# Designing a minibinder for a Nitrospirales SMI1/KNR4 family protein

The target is an SMI1/KNR4 family protein from Nitrospirales.

Target sequence: MSTLTAHGSFTFSSNTCLPRVYATEGEAVGARPFHTASQQRRLDAIEALLPLPGRYREANWNGEGAAPIPESAIQEARTFLQKLPATFPLPEVTPEPDGYLGLEWYANKWLLYVVSFNGKGALSCSGLMGPDRIYGTRYMDEGIPAEILDNITKVLR

Starting binder: MTIDEIITQLEFLVAQARRDPTSEELAERAEELGEEFDERMDEEDDEAALERVWRLFMRLYAESEPVLLARSESGPFGRAGRREWLRSR

Predicted starting complex, target first:
Amino acid sequence: MSTLTAHGSFTFSSNTCLPRVYATEGEAVGARPFHTASQQRRLDAIEALLPLPGRYREANWNGEGAAPIPESAIQEARTFLQKLPATFPLPEVTPEPDGYLGLEWYANKWLLYVVSFNGKGALSCSGLMGPDRIYGTRYMDEGIPAEILDNITKVLR
Amino acid sequence: MTIDEIITQLEFLVAQARRDPTSEELAERAEELGEEFDERMDEEDDEAALERVWRLFMRLYAESEPVLLARSESGPFGRAGRREWLRSR
Repeated sequence: MSTLTAHGSFTFSSNTCLPRVYATEGEAVGARPFHTASQQRRLDAIEALLPLPGRYREANWNGEGAAPIPESAIQEARTFLQKLPATFPLPEVTPEPDGYLGLEWYANKWLLYVVSFNGKGALSCSGLMGPDRIYGTRYMDEGIPAEILDNITKVLR
Repeated sequence: MTIDEIITQLEFLVAQARRDPTSEELAERAEELGEEFDERMDEEDDEAALERVWRLFMRLYAESEPVLLARSESGPFGRAGRREWLRSR
């Protein structure tokens, strides 16, 4: 049974989840998305990962000439993480000195996968699975390309 | 070089590899950083920093592996390091 709330954009656990402490009078309840407690914790975790200190939007944020991270790269990463199935763990977030924002999944010295965003729609993918390398550019049309999900699964085993 | 300096240099080199994965200069710099890391890794106590260097070399070889593997004996993913990985599986 759900002890929790609904919202305007609804989602899942395997059951419909509905209570929650609803805002009642004085709020526009119908405009707010409804999430299960588990879904809300995931969304909160995503938002906790992505805020970068403001200096990352400035040139030279690492003191050695790094290019700024555009807000559009951060938004692309956000969209990606919101579409990532909840069964996948969230990555480490790494600003890169050429203005990309990297999402890293790392299991050990031999299993790494990174998806990096430049704010222009391209997903720069790279990884090492023991002796095997993965490299390429992908694009999100209607969600995360299945190859990317497969590669994350391979790192996570 | 300190481990922190190696990390910063590797971060730029990974970014460079994204744009120019076959650069001879990139391959030479990667080999130099591999030698610096080989000299420092047994002395370094900061495990998180060592893992960050390892991840950056993994990323670098993924971005530019054909050139770097053809030229390098040094670093965790040079020819020697890959032989060690295969042996330890």

All structures and outcomes here are computed predictions, and none comes from an experiment.

## Helices 1 and 3 against the target's strands and loops

What happens when the starting binder takes p.Arg18Ala, p.Arg52Ser and p.Glu65Asp?

Prediction: The combination is very harmful, leaving no reliable binding pose. In helix 1, binder Arg18 forms salt bridges with target Glu96 and Asp98, rests on Tyr100 and hydrogen-bonds to Ser124. In helix 3, binder Arg52 pairs with target Glu104, while binder Glu65 has no stable partner. Removing two positive charges from an acidic surface is the likely cause.

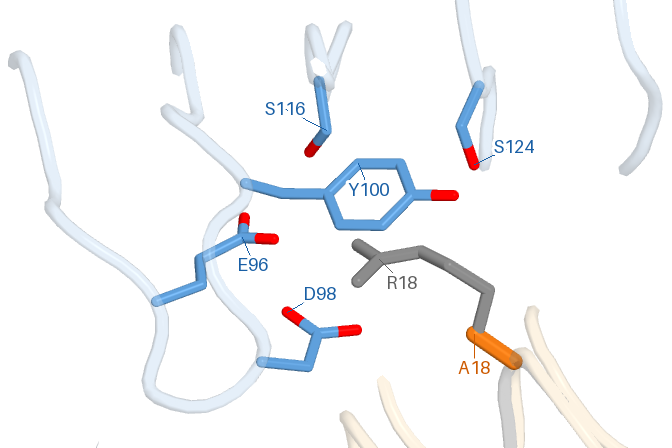
p.Arg18Ala overlaid on the earlier pose near target Glu96, Asp98 and Tyr100, with the old side chain gray, the new one orange and target residues blue. Each close-up shows one of several predicted models, with close polar atoms joined by dashes; a bond that most other predictions lack is treated as absent in the text.

How does the binder respond to p.Phe12Ser, p.Met58Arg and p.Tyr61Arg?

Prediction: Together they are strongly harmful. Binder Phe12 covers target Asn62, Glu64, Gly65, Ala66 and Pro97, whereas serine only grazes Pro97. Binder Met58 nestles against target Lys109, Trp110, Leu111, Leu112 and Leu128. Arginine keeps just Lys109 and Leu128, though it hydrogen-bonds to the Lys109 backbone. Binder Arg61 also reaches target Leu128. Charge probably suits this greasy patch poorly, but no substitution can be blamed individually.

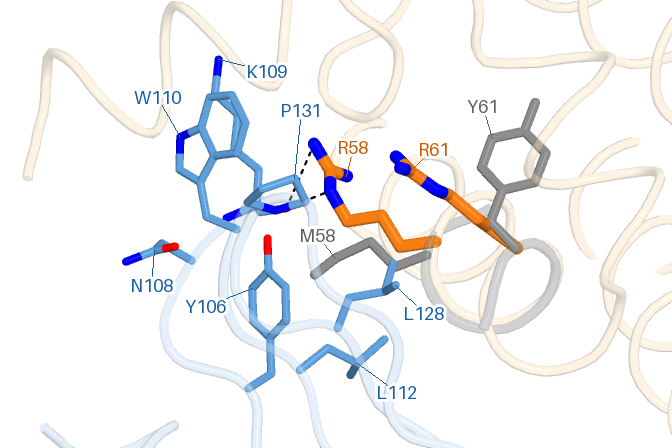
p.Met58Arg and p.Tyr61Arg near target Lys109, Trp110, Leu112 and Leu128.

What does p.Ala15Pro do in helix 1?

Prediction: It is harmful. Binder Ala15 sits against target Asp98, and proline adds contact with Pro97. However, proline lacks the backbone hydrogen that a helix needs, so distortion may outweigh the extra packing.

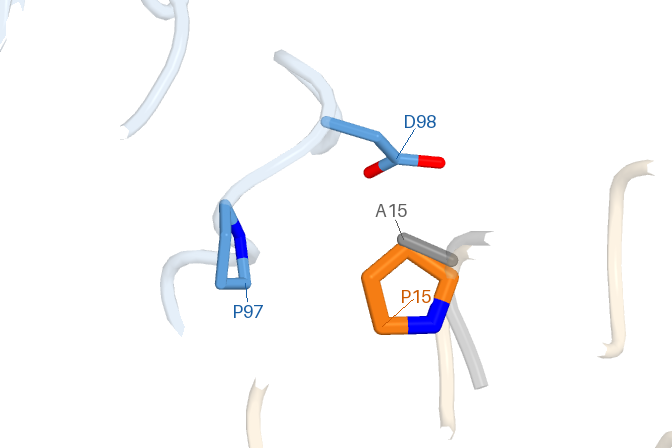
p.Ala15Pro beside target Pro97 and Asp98.

How do p.Glu11Met, p.Arg52Leu and p.Glu65Gln fare?

Prediction: The trio does severe harm, and the binder finds no dependable pose. Binder Glu11 normally lies against target Pro97, and leucine cannot reproduce the salt bridge from binder Arg52 to target Glu104. Positions 52 and 65 also change in the first round, so their effects remain entangled.

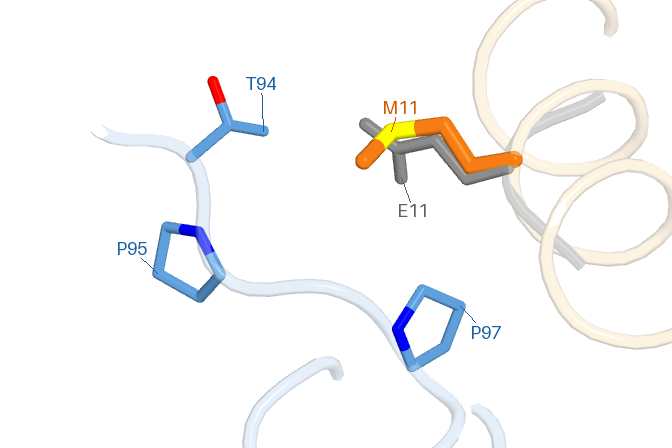
p.Glu11Met overlaid on the earlier pose near target Thr94, Pro95 and Pro97.

## The middle of helix 3 and the facing side of helix 1

What follows from p.Arg59Thr alone?

Prediction: This single substitution is very harmful, with no convincing pose remaining. Binder Arg59 lies across target Val114, makes a salt bridge with Glu96 and hydrogen-bonds to Ser116 and Ser126. Short, uncharged threonine presumably cannot span these partners, and it favors helices less.

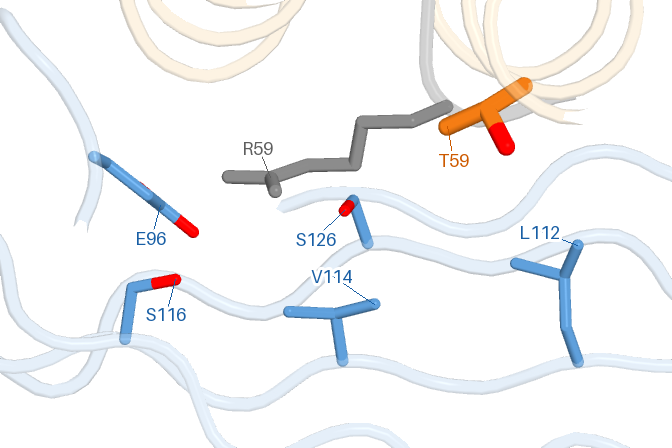
p.Arg59Thr among target Glu96, Val114, Ser116 and Ser126.

What about p.Arg55Leu with p.Met58Ala and p.Tyr61Met?

Prediction: The set is highly harmful. Binder Leu55 keeps arginine's packing on target Tyr106 but loses the salt bridges to Glu92 and Glu104. Binder Ala58 only brushes target Lys109, vacating the patch that methionine fills. Binder position 61 grazes target Arg133 either way, so the other two changes are the likelier causes.

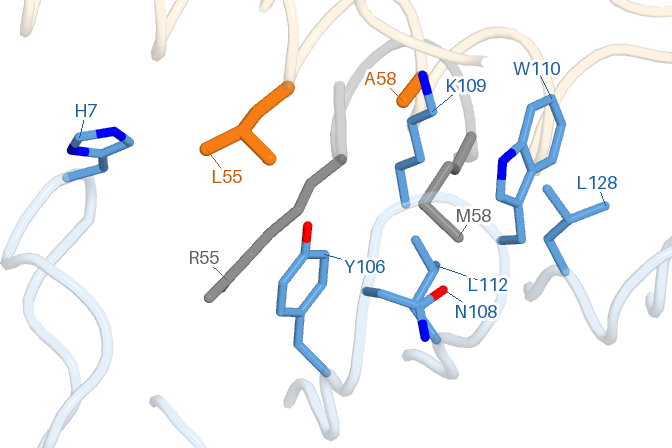
p.Met58Ala and p.Arg55Leu near target Tyr106, Lys109, Trp110 and Leu128.

What is the effect of p.Glu11Gln?

Prediction: It is helpful, and this variant replaces the starting binder as the current lead. Binder Gln11 rests on target Pro97 just as glutamate does. Two links elsewhere disappear: binder Arg52 to target Glu104, and binder Trp54 to the backbone of target Lys109. The contacts therefore do not explain the gain. Shedding a negative charge near an acidic surface may help. Methionine sheds it too, but is tested only alongside other changes.

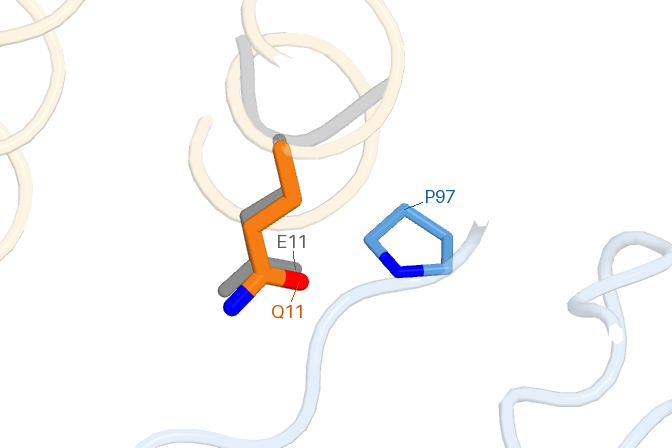
p.Glu11Gln beside target Pro97.

How does the current lead take p.Ala15Met, p.Arg55His and p.Arg59Leu?

Prediction: Great harm results, and the binder has no trustworthy pose. The two binder arginines supply salt bridges to target Glu92, Glu96 and Glu104, which leucine and mostly neutral histidine are unlikely to replace. Binder Met15 also adds bulk beside target Asp98. Given the threonine result, losing binder Arg59 could be enough.

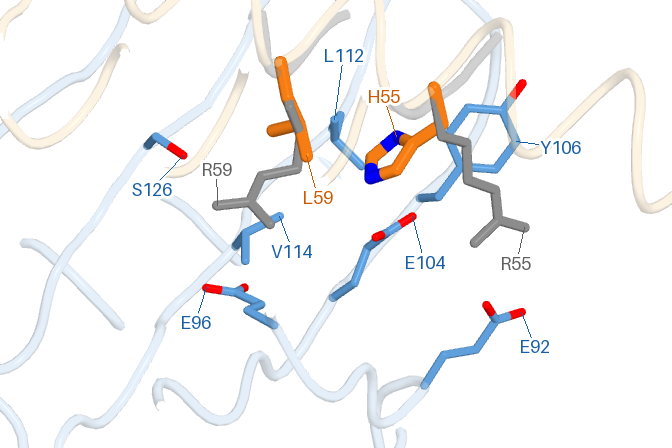
p.Arg59Leu and p.Arg55His overlaid on the earlier pose near target Glu92, Glu96 and Glu104.

## The C-terminal loop and the binder's outer contacts

What comes of p.Trp85Lys, p.Leu86Met and p.Arg89Gln in the binder's terminal loop?

Prediction: They are harmless but bring no gain, so the current lead stays. Binder Trp85 contacts target Trp110, Gly130 and Pro131, and lysine keeps only Trp110. Binder Met86 loses leucine's contact with that tryptophan, while position 89 has no lasting partner either way. The binder's Arg52 and Trp54 links return. The loop's packing thus seems dispensable, or at least easily compensated.

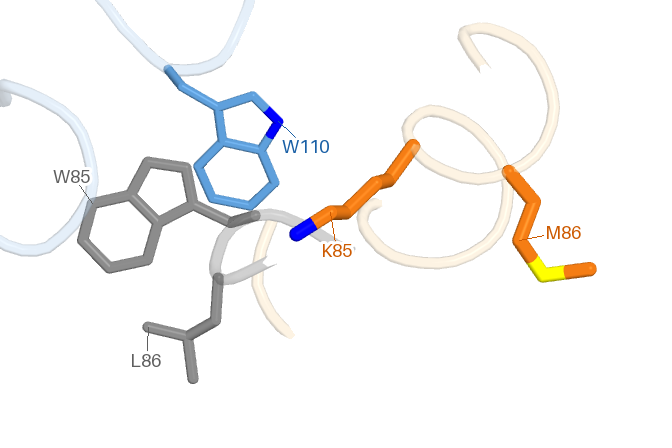
p.Trp85Lys and p.Leu86Met near target Trp110, with the old binder overlaid on the new pose.

Back in helix 1, what does p.Phe12Ala do?

Prediction: The substitution is helpful, and it joins Gln11 in the current lead. Binder Phe12 packs against target Asn62, Glu64 and Pro97, while alanine scarcely reaches Pro97. Elsewhere, binder Pro21 meets target Tyr135. A slight resettling or alanine's preference for helices might explain the gain. The ring is evidently optional, which shifts suspicion in the second round toward binder positions 58 and 61.

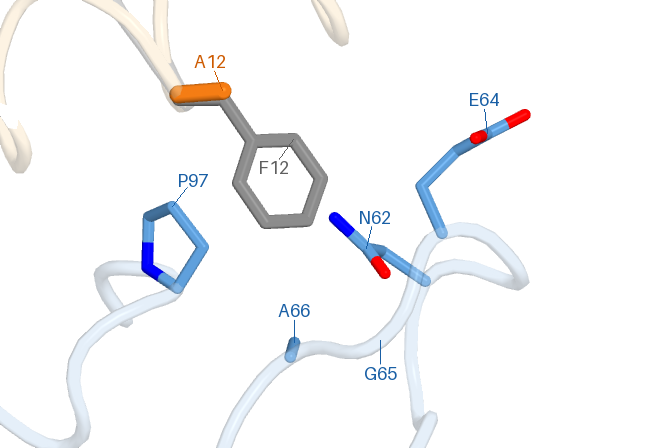
p.Phe12Ala beside target Asn62, Glu64 and Pro97.

And p.Arg89Ser, at the binder's C-terminus?

Prediction: This one is harmful. Neither side chain holds a steady contact with the target, and binder Arg59 even gains a hydrogen bond to target Ser126. The contacts offer no explanation. Nor is lost charge a sufficient one, since the earlier variant carrying glutamine here fares about as well as its parent.

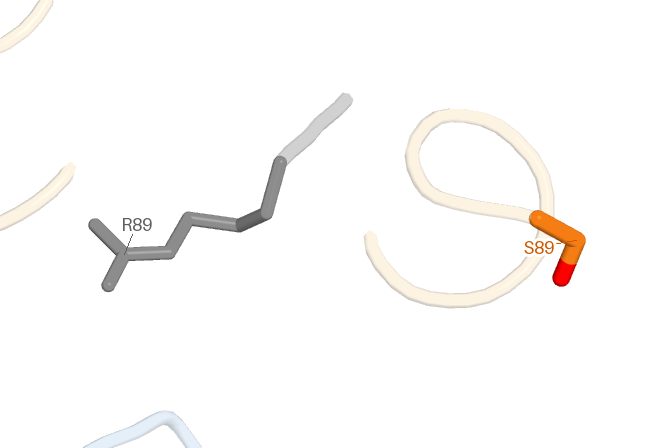
p.Arg89Ser, with the old binder overlaid on the new pose and no target residue near enough to draw.

Where do p.Arg52Tyr, p.Arg82Gln and p.Leu86Phe leave the design?

Prediction: Their joint effect is very harmful. In the current lead, binder Arg52 pairs with target Glu92 and Glu104, whereas tyrosine merely skims Thr94. In the loop, binder Phe86 gains packing on target Lys109 and Trp110, and binder Gln82 brushes Trp110. These additions apparently cannot offset the lost positive charge.

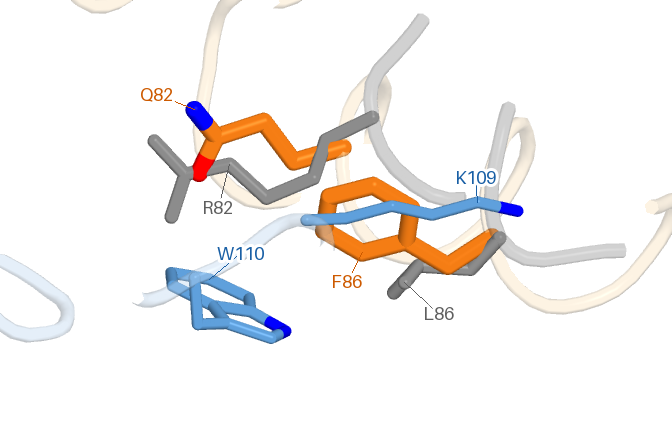
p.Leu86Phe and p.Arg82Gln near target Lys109 and Trp110.

## Around the target strand from Ser124 to Leu128

What happens with p.Ala62Glu in helix 3?

Prediction: On its own it is severely harmful, and no credible pose survives. Binder Ala62 lies against target Gly127, with a backbone hydrogen bond to Arg133. So close an approach probably leaves no room for glutamate, whose charge would also be costly to bury.

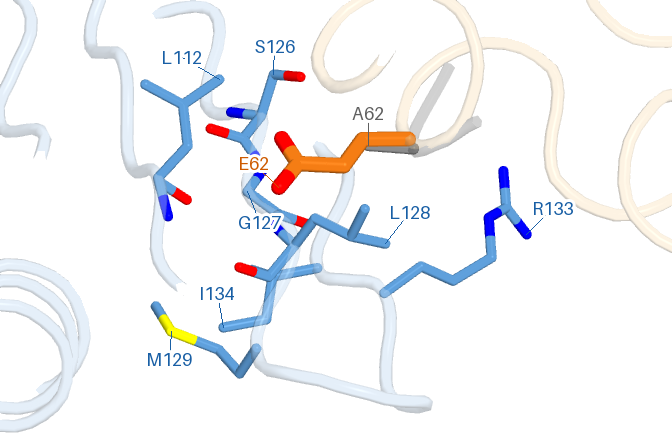
p.Ala62Glu overlaid on the earlier pose near target Ser126, Gly127, Leu128 and Arg133.

How do p.Arg18Tyr, p.Arg59Phe and p.Arg82Ala perform?

Prediction: The three are very harmful together, and the binder's placement becomes uncertain. Binder Arg18 and Arg59 both pair with target Glu96, and Arg18 also engages Asp98, Ser116 and Ser124. Aromatic rings offer bulk without the charge these acids likely need. Binder Arg82 has no regular target contact to lose.

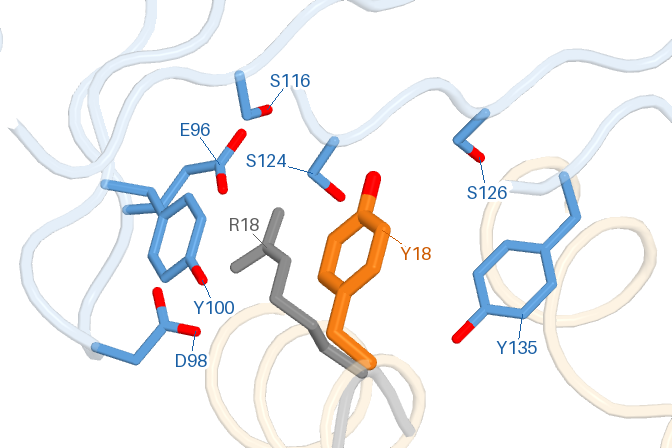
p.Arg18Tyr overlaid on the earlier pose near target Glu96, Asp98, Tyr100 and Ser124.

What is the result of p.Ala12Phe, p.Glu63Leu and p.Ser64Ala?

Prediction: The combination is helpful and becomes the current lead. Binder Phe12 again covers the target's Asn62 loop and Pro97. Binder Leu63 keeps glutamate's packing on target Ser126 but gives up the hydrogen bond to it and the contact with Tyr135. Binder Arg59 now hydrogen-bonds to target Ser126, and binder Ala64 grazes target Arg133 as serine does.

Less negative charge and a steadier helix are plausible reasons. None of the three can take sole credit, particularly as removing Phe12 is helpful in an earlier round.

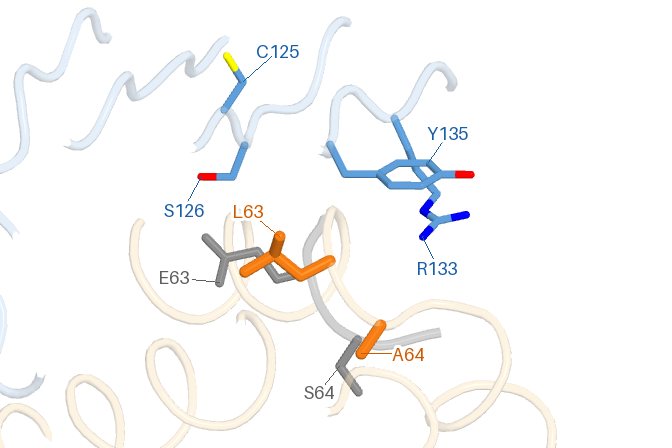
p.Glu63Leu and p.Ser64Ala near target Ser126, Arg133 and Tyr135.

What do p.Trp54Glu, p.Arg59Phe and p.Glu65Asp bring?

Prediction: They do great harm, and the pose moves. Binder Glu54 loses tryptophan's packing and backbone hydrogen bond with target Lys109. Binder Phe59 touches target Leu112 but lacks arginine's links to Glu96 and Ser126. The shorter binder Asp65 loses glutamate's salt bridge with target Arg133. Binder Arg18 also lets go of target Glu96, and binder Glu5 ends up near the like-charged target Glu64. Several lost anchors probably act together.

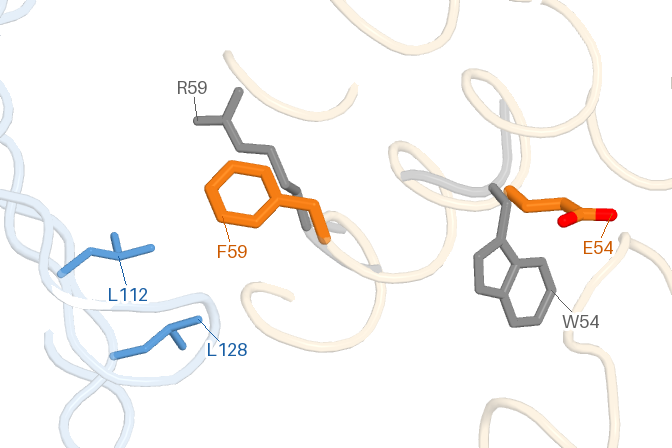
p.Arg59Phe and p.Trp54Glu near target Leu112 and Leu128, with the old binder overlaid on the new pose.

## What this target wants

The best design overall carries p.Glu11Gln, p.Glu63Leu and p.Ser64Ala, with Phe12 restored. It is predicted to be far better than the starting binder, and its interface is modelled with confidence.

Final binder: MTIDEIITQLQFLVAQARRDPTSEELAERAEELGEEFDERMDEEDDEAALERVWRLFMRLYALAEPVLLARSESGPFGRAGRREWLRSR

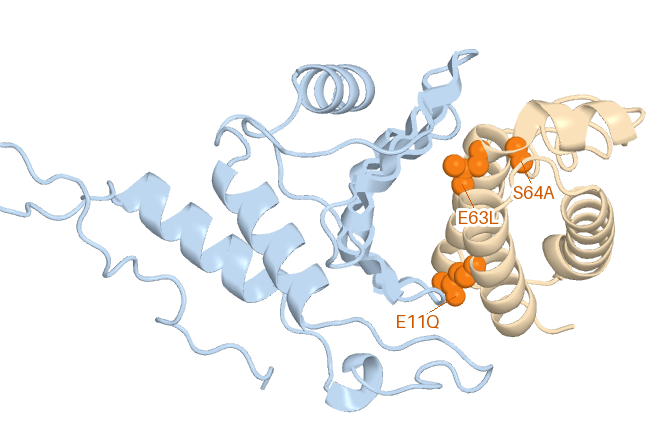
The whole final complex, with the target pale blue, the binder pale orange and side chains that differ from the start as orange spheres.

The predictions favor long, positively charged side chains facing the target's acids. Binder Arg18 and Arg59 serve target Glu96, Arg18 also reaches Asp98, and binder Arg52 and Arg55 serve target Glu92 and Glu104. The evidence is strongest for Arg59, the only one of these replaced alone.

They also favor a flexible hydrophobic residue such as methionine at binder position 58, against target Trp110, Leu112 and Leu128, and a small one at position 62, against target Gly127. Binder Trp54 and Glu65 look worth keeping for target Lys109 and Arg133, though neither is tested alone. Neutral glutamine is preferred to glutamate at binder position 11, and Leu63 and Ala64 do well as part of a set. Binder position 12 accepts phenylalanine or alanine, and the terminal loop's packing appears secondary.

The predictions argue against removing the interface arginines, charging or shrinking binder position 58, putting a large charged residue at 62, and using proline at 15 or serine at 89.